Mutating a minibinder against a UbiD family decarboxylase

The target is a UbiD family decarboxylase from Alphaproteobacteria, possibly just one domain of it.

Target sequence: MPPEACSYRIAVLSIAKRYAGQARRVMLGLWSLLPQFTYTKLLIVVDEDINVRSWDDVMWAVATRSDPSRDLVAINDTPIDYLDFASPKSGLGGKLGIDATTKIAPEVDREWGQVLAMDPAVAARVDEIWGRLGLDVNHLKGTA

Starting binder: GDPFVDPKSLKKGNTMWVHIRPNKKDPNITDFLFIIPVKSKKAMKEVAKQYRKHNPPDTKITSEYKGGEALILVEMPH

Co-folded model of the target and the binder:
């Protein structure tokens, strides 16, 4: 891949959360298996109802849906872009994942707070992009 | 408090956004919609070419350039 394609240090991931542990499984899979994520030192995973393009919305998900004692994956001594001068060693550094998705038992052992309504404009924008790229999104149209 | 992520550092193309969904036509396919800042349509075409080169031949890749960003859909078989 060109360096620009492999150089994204941060990724915000939207998943369709369906089972306990899914966000952690996705993080580990992406870091291990996909060259696009080789130098991505920060992964933030959110639900479908979060506008991934808004840092305010992403941080809202981190604040309301993650707990650092449960929801972090921290891995030392991983491959890092040698041009990433924040790393402790050339080409080698840490990766952090934040699971800011809705928690599903047994990820949580107390009643999970009532989920705020998903922003229909966010869902509609994603559906539009999929449709424009030739994807059939008809049964996913829960648009405002 | 300060987040792990500095929001201002993420405005300048060091961030990609990825929507990951099951393919609705084939349960053995996962859809990845990458949204990637790129400097030009030419740069997007290079990224898409590299994605095609580094994925199995039966992977379908569709791309679009809009507003300084590459939208790259990868339909990846399991």
């Amino acid at each position: 891949m060109p360096p620009e394609a492999c150089s994204y240090r941060i990724a915000v991931l939207s998943i369709a959360k369906r089972y306990a542990g899914q966000a952690r499984r996705v993080m580990l899979g992406l870091w291990s298996l996909l060259p696009q994520f080789t130098y991505t030192k920060l992964l933030i995973v959110v639900d479908e109802d979060i506008n991934v393009r808004s840092w305010d919305d992403v941080m809202w998900a981190v604040a309301t849906r993650s707990d650092p004692s449960r929801d972090l994956v921290a891995i030392n001594d991983t491959p890092i872009d040698y041009l990433d001068f924040a790393s402790p060693k050339s080409g080698l550094g840490g990766k952090l994942g934040i699971d800011a998705t809705t928690k599903i038992a047994p990820e949580v052992d107390r009643e999970w707070g009532q989920v705020l309504a998903m922003d229909p404009a966010v869902a509609a924008r994603v559906d539009e992009i999929w449709g424009r790229l030739g994807l059939d999104v008809n049964h996913l149209k829960g648009t405002a | 408090g300060d987040p792990f992520v500095d929001p201002k550092s993420l405005k300048k193309g060091n961030t990609m956004w990825v929507h990951i969904r099951p393919n609705k036509k084939d349960p053995n396919i996962t859809d990845f919609l990458f949204i990637i800042p790129v400097k030009s349509k030419k740069a997007m075409k290079e990224v898409a070419k590299q994605y095609r080169k580094h994925n199995p031949p039966d992977t379908k890749i569709t791309s679009e350039y809009k507003g300084g960003e590459a939208l790259i859909l990868v339909e990846m078989p399991h």

None of these binders has been made or tested, so every structure and binding effect described here is a prediction.

1. The first variant changes E to K at position 64, in the binder's third strand. Predicted affinity is higher. Neither side chain keeps a steady contact with the target, so although the binder shifts position, the contacts do not explain the gain. K64 is carried forward in the best design so far.

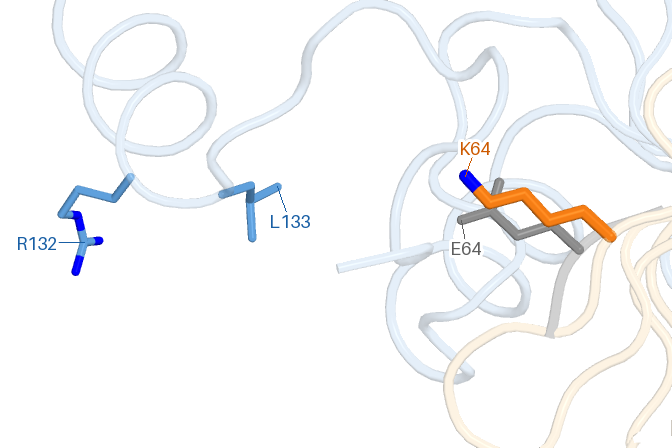
E to K at position 64 near target R132 and L133, with the old side chain gray, the new one orange and target residues blue. Throughout, dashed lines are the polar contacts of just the one model drawn; some don't hold up in repeat predictions, and the text doesn't count them.

2. This variant combines M to I at position 16, in the first strand, with Y to M at position 51, in the helix. Predicted binding is essentially unchanged. Like M16, I16 forms backbone hydrogen bonds with target I10 and V12 and lies against target Y8 and F37, though it trades A11 for Q36. M51 only grazes target Q36, where Y51 rested. A different hydrophobic side chain seems acceptable at 16, but neither mutation is kept.

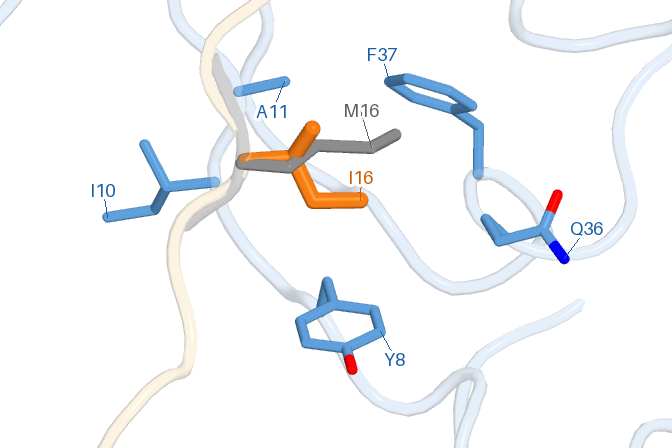
M to I at position 16, with target Y8, I10, A11, Q36 and F37.

3. Next come R to N at position 21, in the first strand, and V to I at position 38, in a loop. The calculation is indifferent to the pair. R21 hydrogen-bonds to target S14 and forms a salt bridge with target E48, while the shorter, neutral N21 keeps neither. I38 loses a faint contact with target Y8. The arginine's bonds appear dispensable, and the best design so far stands.

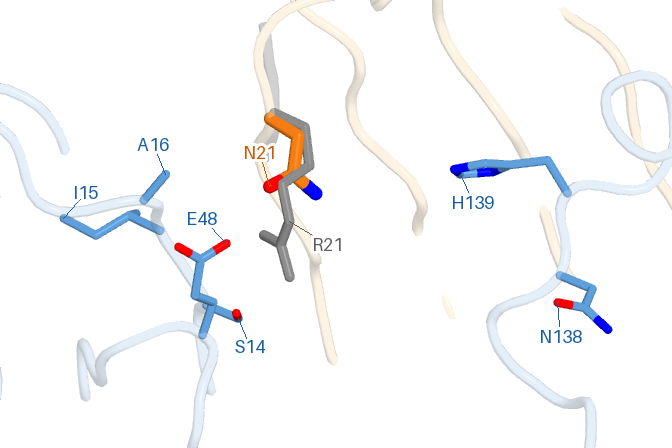
R to N at position 21, with target S14, I15, A16 and E48.

4. The binder's first two strands receive V to I at position 18 and F to M at position 34. Predicted affinity is much lower, and both are discarded. I18 retains the valine's backbone bonds to target V12 and S14 and its packing against L13 and F37. M34, however, loses the phenylalanine's contact with target F37 and only brushes Q36. The lost aromatic pairing is a plausible cause, though crowding by the larger I18 cannot be excluded.

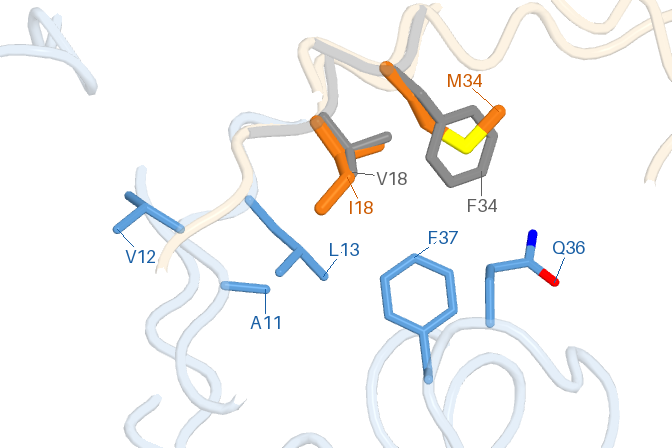
V to I at position 18 and F to M at position 34, with target L13, Q36 and F37.

5. R to M at position 21 is paired with I to M at position 36, in the second strand. Predicted binding stays about level, and neither is adopted. M21 has no lasting target contact, while M36 sits against target Y8 as the isoleucine did. In the shifted pose, binder I20 adds a backbone bond to target A16, which may offset the arginine's lost bonds.

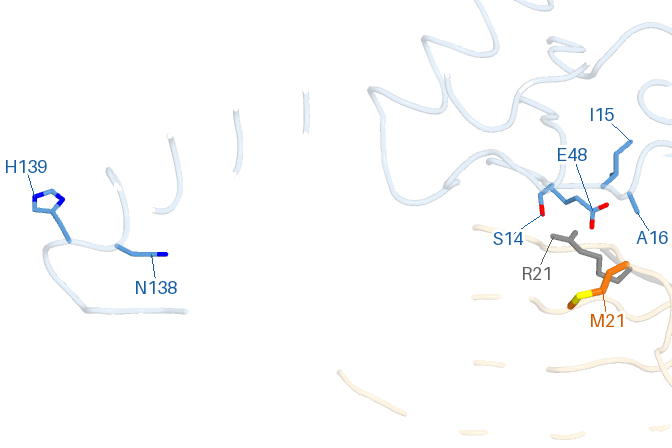
R to M at position 21, with target S14, I15, A16 and E48.

6. Two loop residues change, N to D at position 14 and N to S at position 55. Predicted affinity is much the same. Residue 14 still bonds to target R9 and I10 through its backbone, which either side chain allows, and S55 gives up only a slight touch on target Q36. Both asparagines stay.

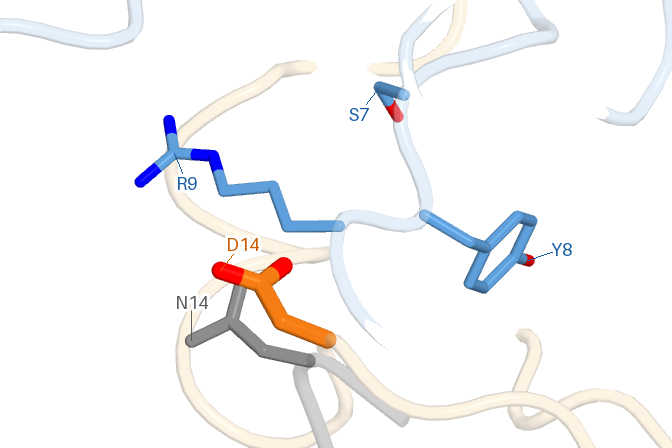
N to D at position 14, with target S7, Y8 and R9.

7. The mutations are H to M at position 19, in the first strand, and I to Y at position 35, in the second. The calculation disfavors this variant, and it is dropped. H19 hydrogen-bonds to target S14 and lies against V52, whereas M19 loses both and meets target W130. Y35 leans on target R53, which the isoleucine scarcely reached. Losing the histidine's contacts may outweigh these additions, but either mutation could be responsible.

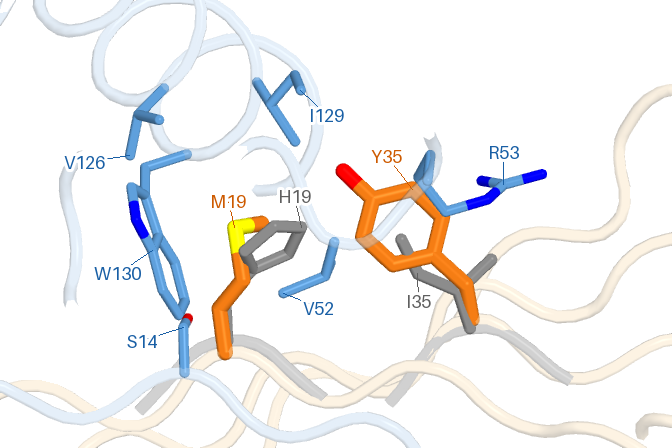
H to M at position 19 and I to Y at position 35, with target S14, V52, R53 and W130.

8. A single mutation, R to Y at position 21, leaves predicted binding unchanged. The tyrosine just reaches target A16, without the bonds to S14 and E48, and binder I20 again gains a backbone bond to A16. This isolated change supports the view that the salt bridge is replaceable. R21 remains.

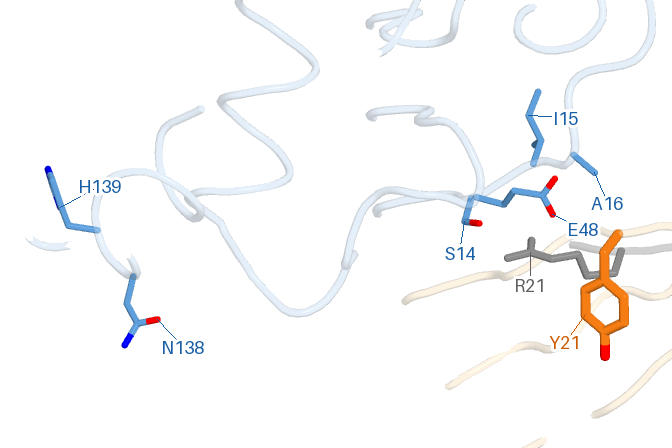
R to Y at position 21, with target S14, I15, A16 and E48.

9. W to E at position 17, in the first strand, comes with Y to Q at position 51. Predicted binding is sharply reduced. W17 covers target V12, V52 and R53 and hydrogen-bonds to the V52 backbone. E17 forms a salt bridge with R53 but loses that hydrogen bond and the V12 contact, while Q51 hydrogen-bonds to target Q36. A carboxylate is probably a poor substitute for a broad ring over two valines, although the mutations are not separated. Neither is kept.

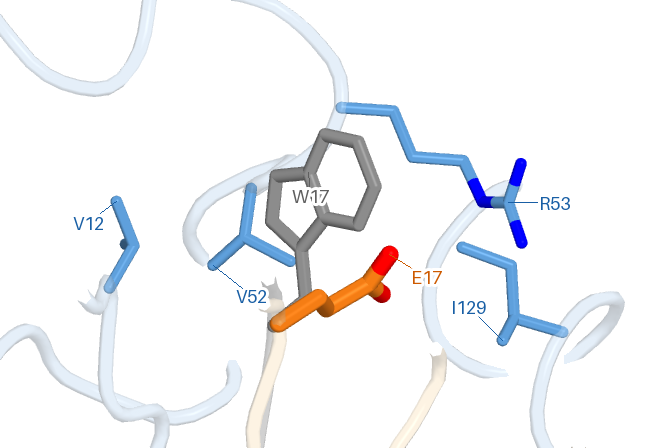
W to E at position 17, with target V12, V52 and R53.

10. With R to S at position 21 and Y to N at position 51, predicted affinity holds about steady. S21 gives up the arginine's bonds, and N51 replaces packing against target Q36 with a hydrogen bond. That a polar residue is tolerated at 51 here points to E17 as the likelier problem in variant 9. The best design so far is unchanged.

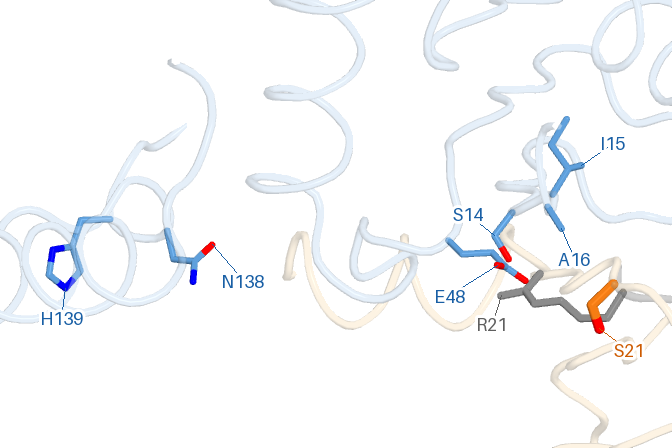
R to S at position 21, with target S14, I15, A16 and E48.

11. H to D at position 19, made alone, is strongly disfavored by the calculation. D19 contacts and hydrogen-bonds to target W130 but abandons S14 and V52, just as M19 did. The histidine seems to fit this spot better than either replacement, and a negative charge at a partly nonpolar surface may add to the cost. H19 is retained.

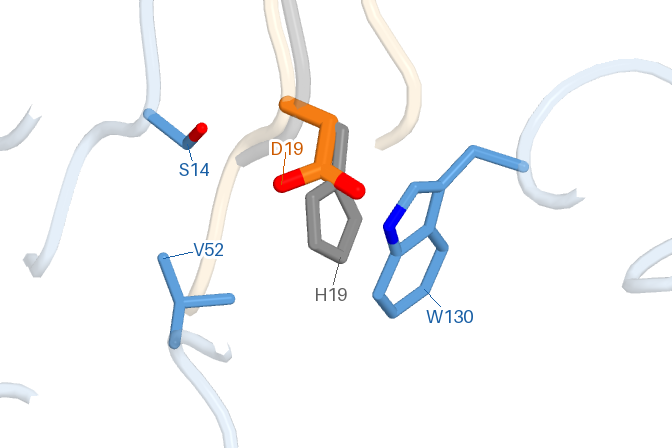
H to D at position 19, with target S14, V52 and W130.

12. This variant carries R to E at position 21 and F to I at position 32, in the second strand. Predicted affinity falls steeply, so both are set aside. E21 loses target S14 and E48 and only skims W130. F32 lies against target L30 in the best design so far, whereas I32 merely grazes L34. Since uncharged residues are tolerated at 21, repulsion from target E48 is one possible cause, and poorer packing at 32 is another.

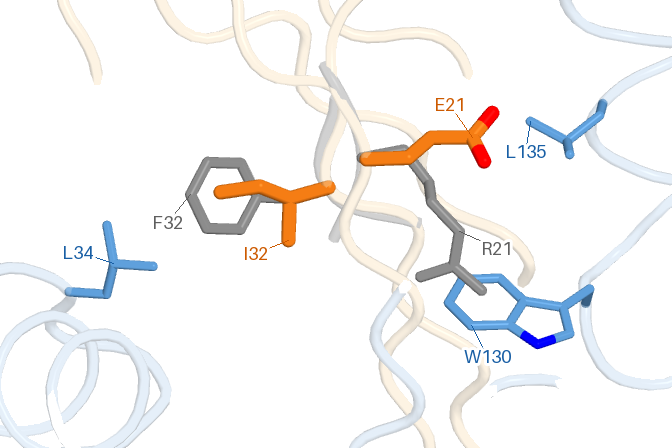
R to E at position 21 and F to I at position 32, with target L34, W130 and L135.

13. K to A at position 8, in the N-terminal loop, accompanies I to L at position 36. Predicted binding is improved. K8 hardly reached target E4, while A8 rests against target R9, and L36 preserves the contact with target Y8. As the pose adjusts, binder D6 gains a salt bridge with target R9 and contact with F85, though it also approaches the like-charged D84. Removing a positive charge may let the loop settle beside R9, but the credit cannot be divided. Both mutations enter the best design so far.

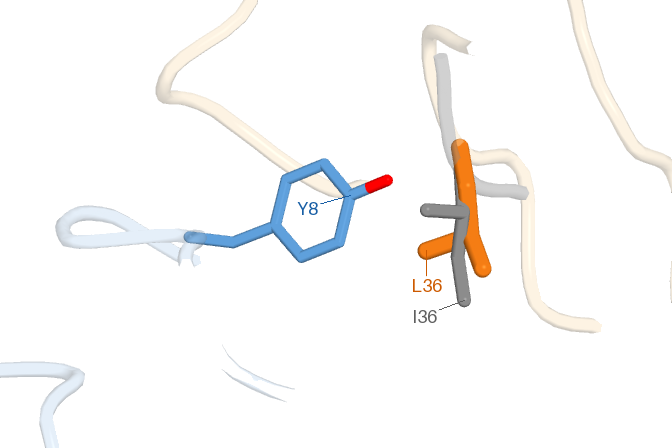
I to L at position 36, with target Y8.

14. The same loop receives D to N at position 6 and K to I at position 11. The calculation favors this variant. N6 has no steady target contact, shedding both the salt bridge to R9 and the unfavorable approach to D84, and binder A8 leaves R9. I11 packs against target Y8, where the lysine made no lasting contact. Extra nonpolar cover for that ring, relief of charge repulsion, or both could account for the gain. The pair is carried forward.

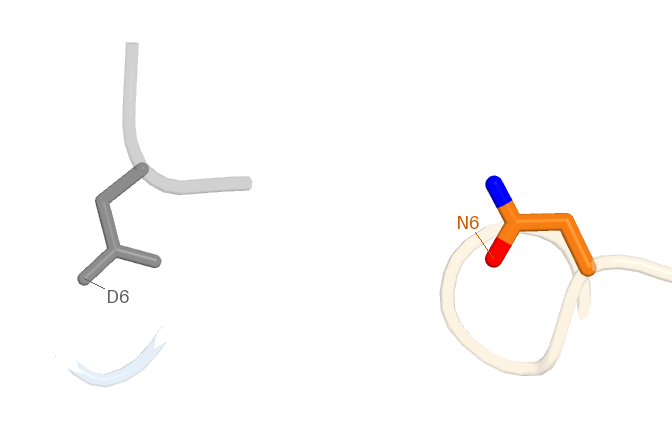
D to N at position 6, with no target residue near enough to be drawn.

15. I to L at position 11 is combined with W to F at position 17. Predicted affinity changes little, and neither is adopted. L11 keeps target Y8 and adds C6. F17 still covers target V12, V52 and R53 but cannot donate the tryptophan's hydrogen bond. Set beside variant 9, this suggests that the ring's packing matters more than that bond.

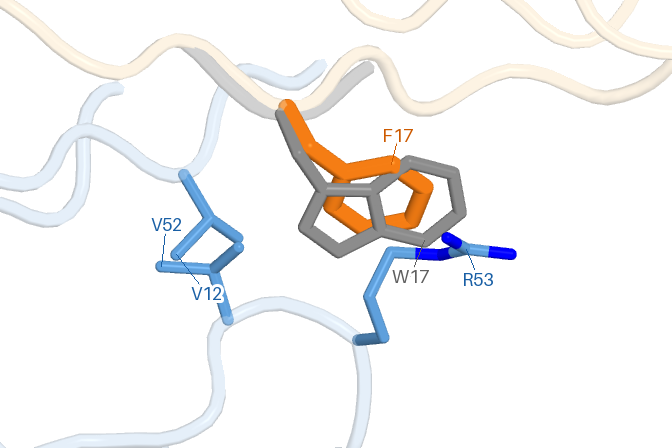
W to F at position 17, with target V12, V52 and R53.

16. Shortening I to V at position 35 makes no real difference to predicted binding. Both side chains make only glancing contact with target R53, so the missing methyl group presumably has little to contribute. I35 stays.

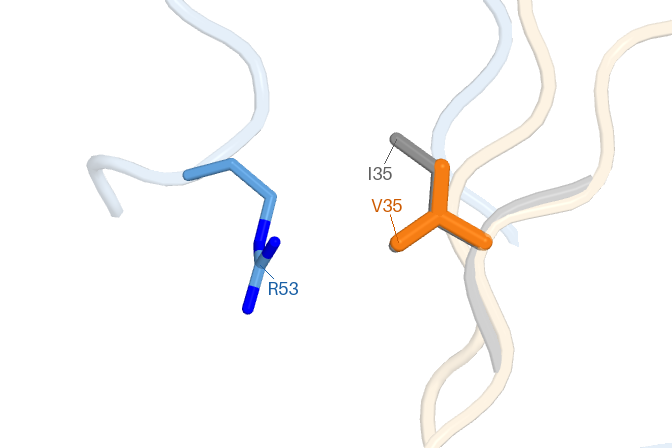
I to V at position 35, with target R53.

17. F to I at position 32 now appears alone, and predicted affinity is about the same. F32 lies against target L34 in this design and I32 only brushes it, but binder I20 picks up target L13 and L30 while leaving I15. This makes E21 the stronger suspect in variant 12, although the surrounding design has since changed. F32 is retained.

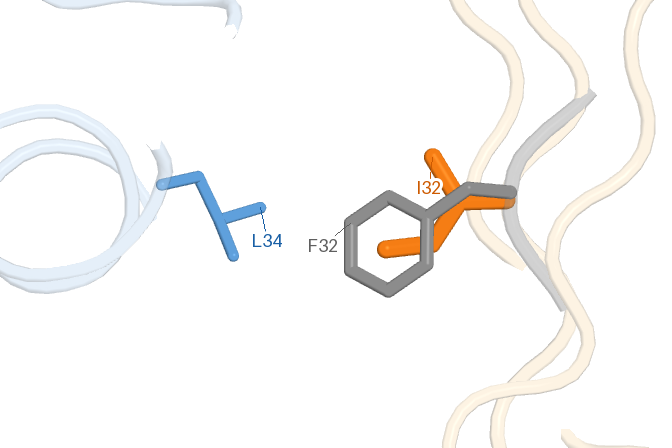
F to I at position 32, with target L34.

18. The first strand takes T to V at position 15 and R to H at position 21. Predicted binding is effectively unchanged. V15 keeps the threonine's contact with target I10 and adds W55, while H21 loses the arginine's bonds to target S14 and E48. The effects may be small or may cancel, and neither mutation is kept.

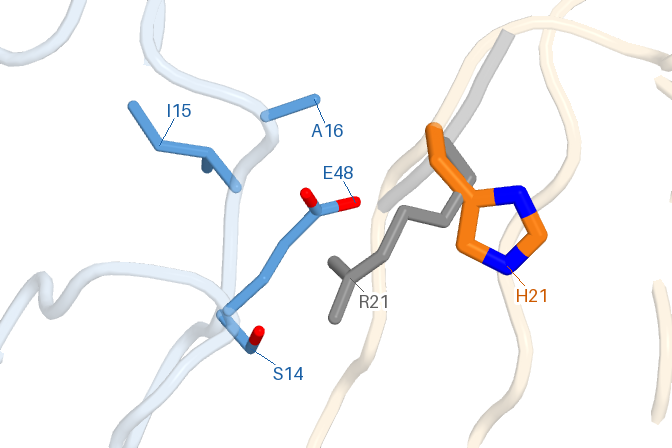
R to H at position 21, with target S14, I15, A16 and E48.

The overall best is variant 14, which carries N6, A8, I11, L36 and K64. Its interface is modelled with confidence, and its predicted affinity is far higher than that of the starting binder.

Final binder: GDPFVNPASLIKGNTMWVHIRPNKKDPNITDFLFILPVKSKKAMKEVAKQYRKHNPPDTKITSKYKGGEALILVEMPH

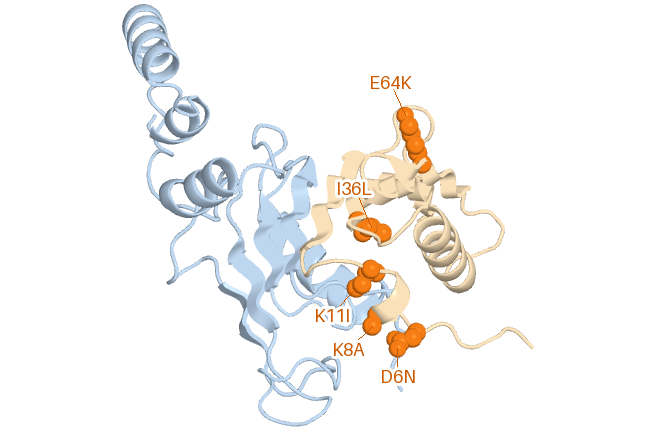
The final complex, with the target pale blue, the binder pale orange and the side chains that differ from the start as orange spheres.

The predictions favor a binder whose first strand pairs with the target's, with binder residues 14, 16, 18 and 20 making backbone hydrogen bonds along target R9 to S14. Around this pairing, they favor an aromatic ring at binder position 17 over target V12, V52 and R53, and histidine at 19 beside target S14 and V52. Binder V18 and F34, which meet target F37, are best kept together. Target Y8 suits nonpolar side chains at binder positions 11, 16 and 36, alongside binder P37.

The calculation also prefers the N-terminal loop with N6, A8 and I11 in place of charged residues, and it prefers K64 for reasons the contacts do not reveal. Binder positions 21 and 51 accept varied side chains, despite the attractive salt bridge at 21. The clearest thing to avoid is an acidic residue at binder position 17, 19 or 21: each appears in a variant with much lower predicted affinity, though only D19 is shown to have that effect alone.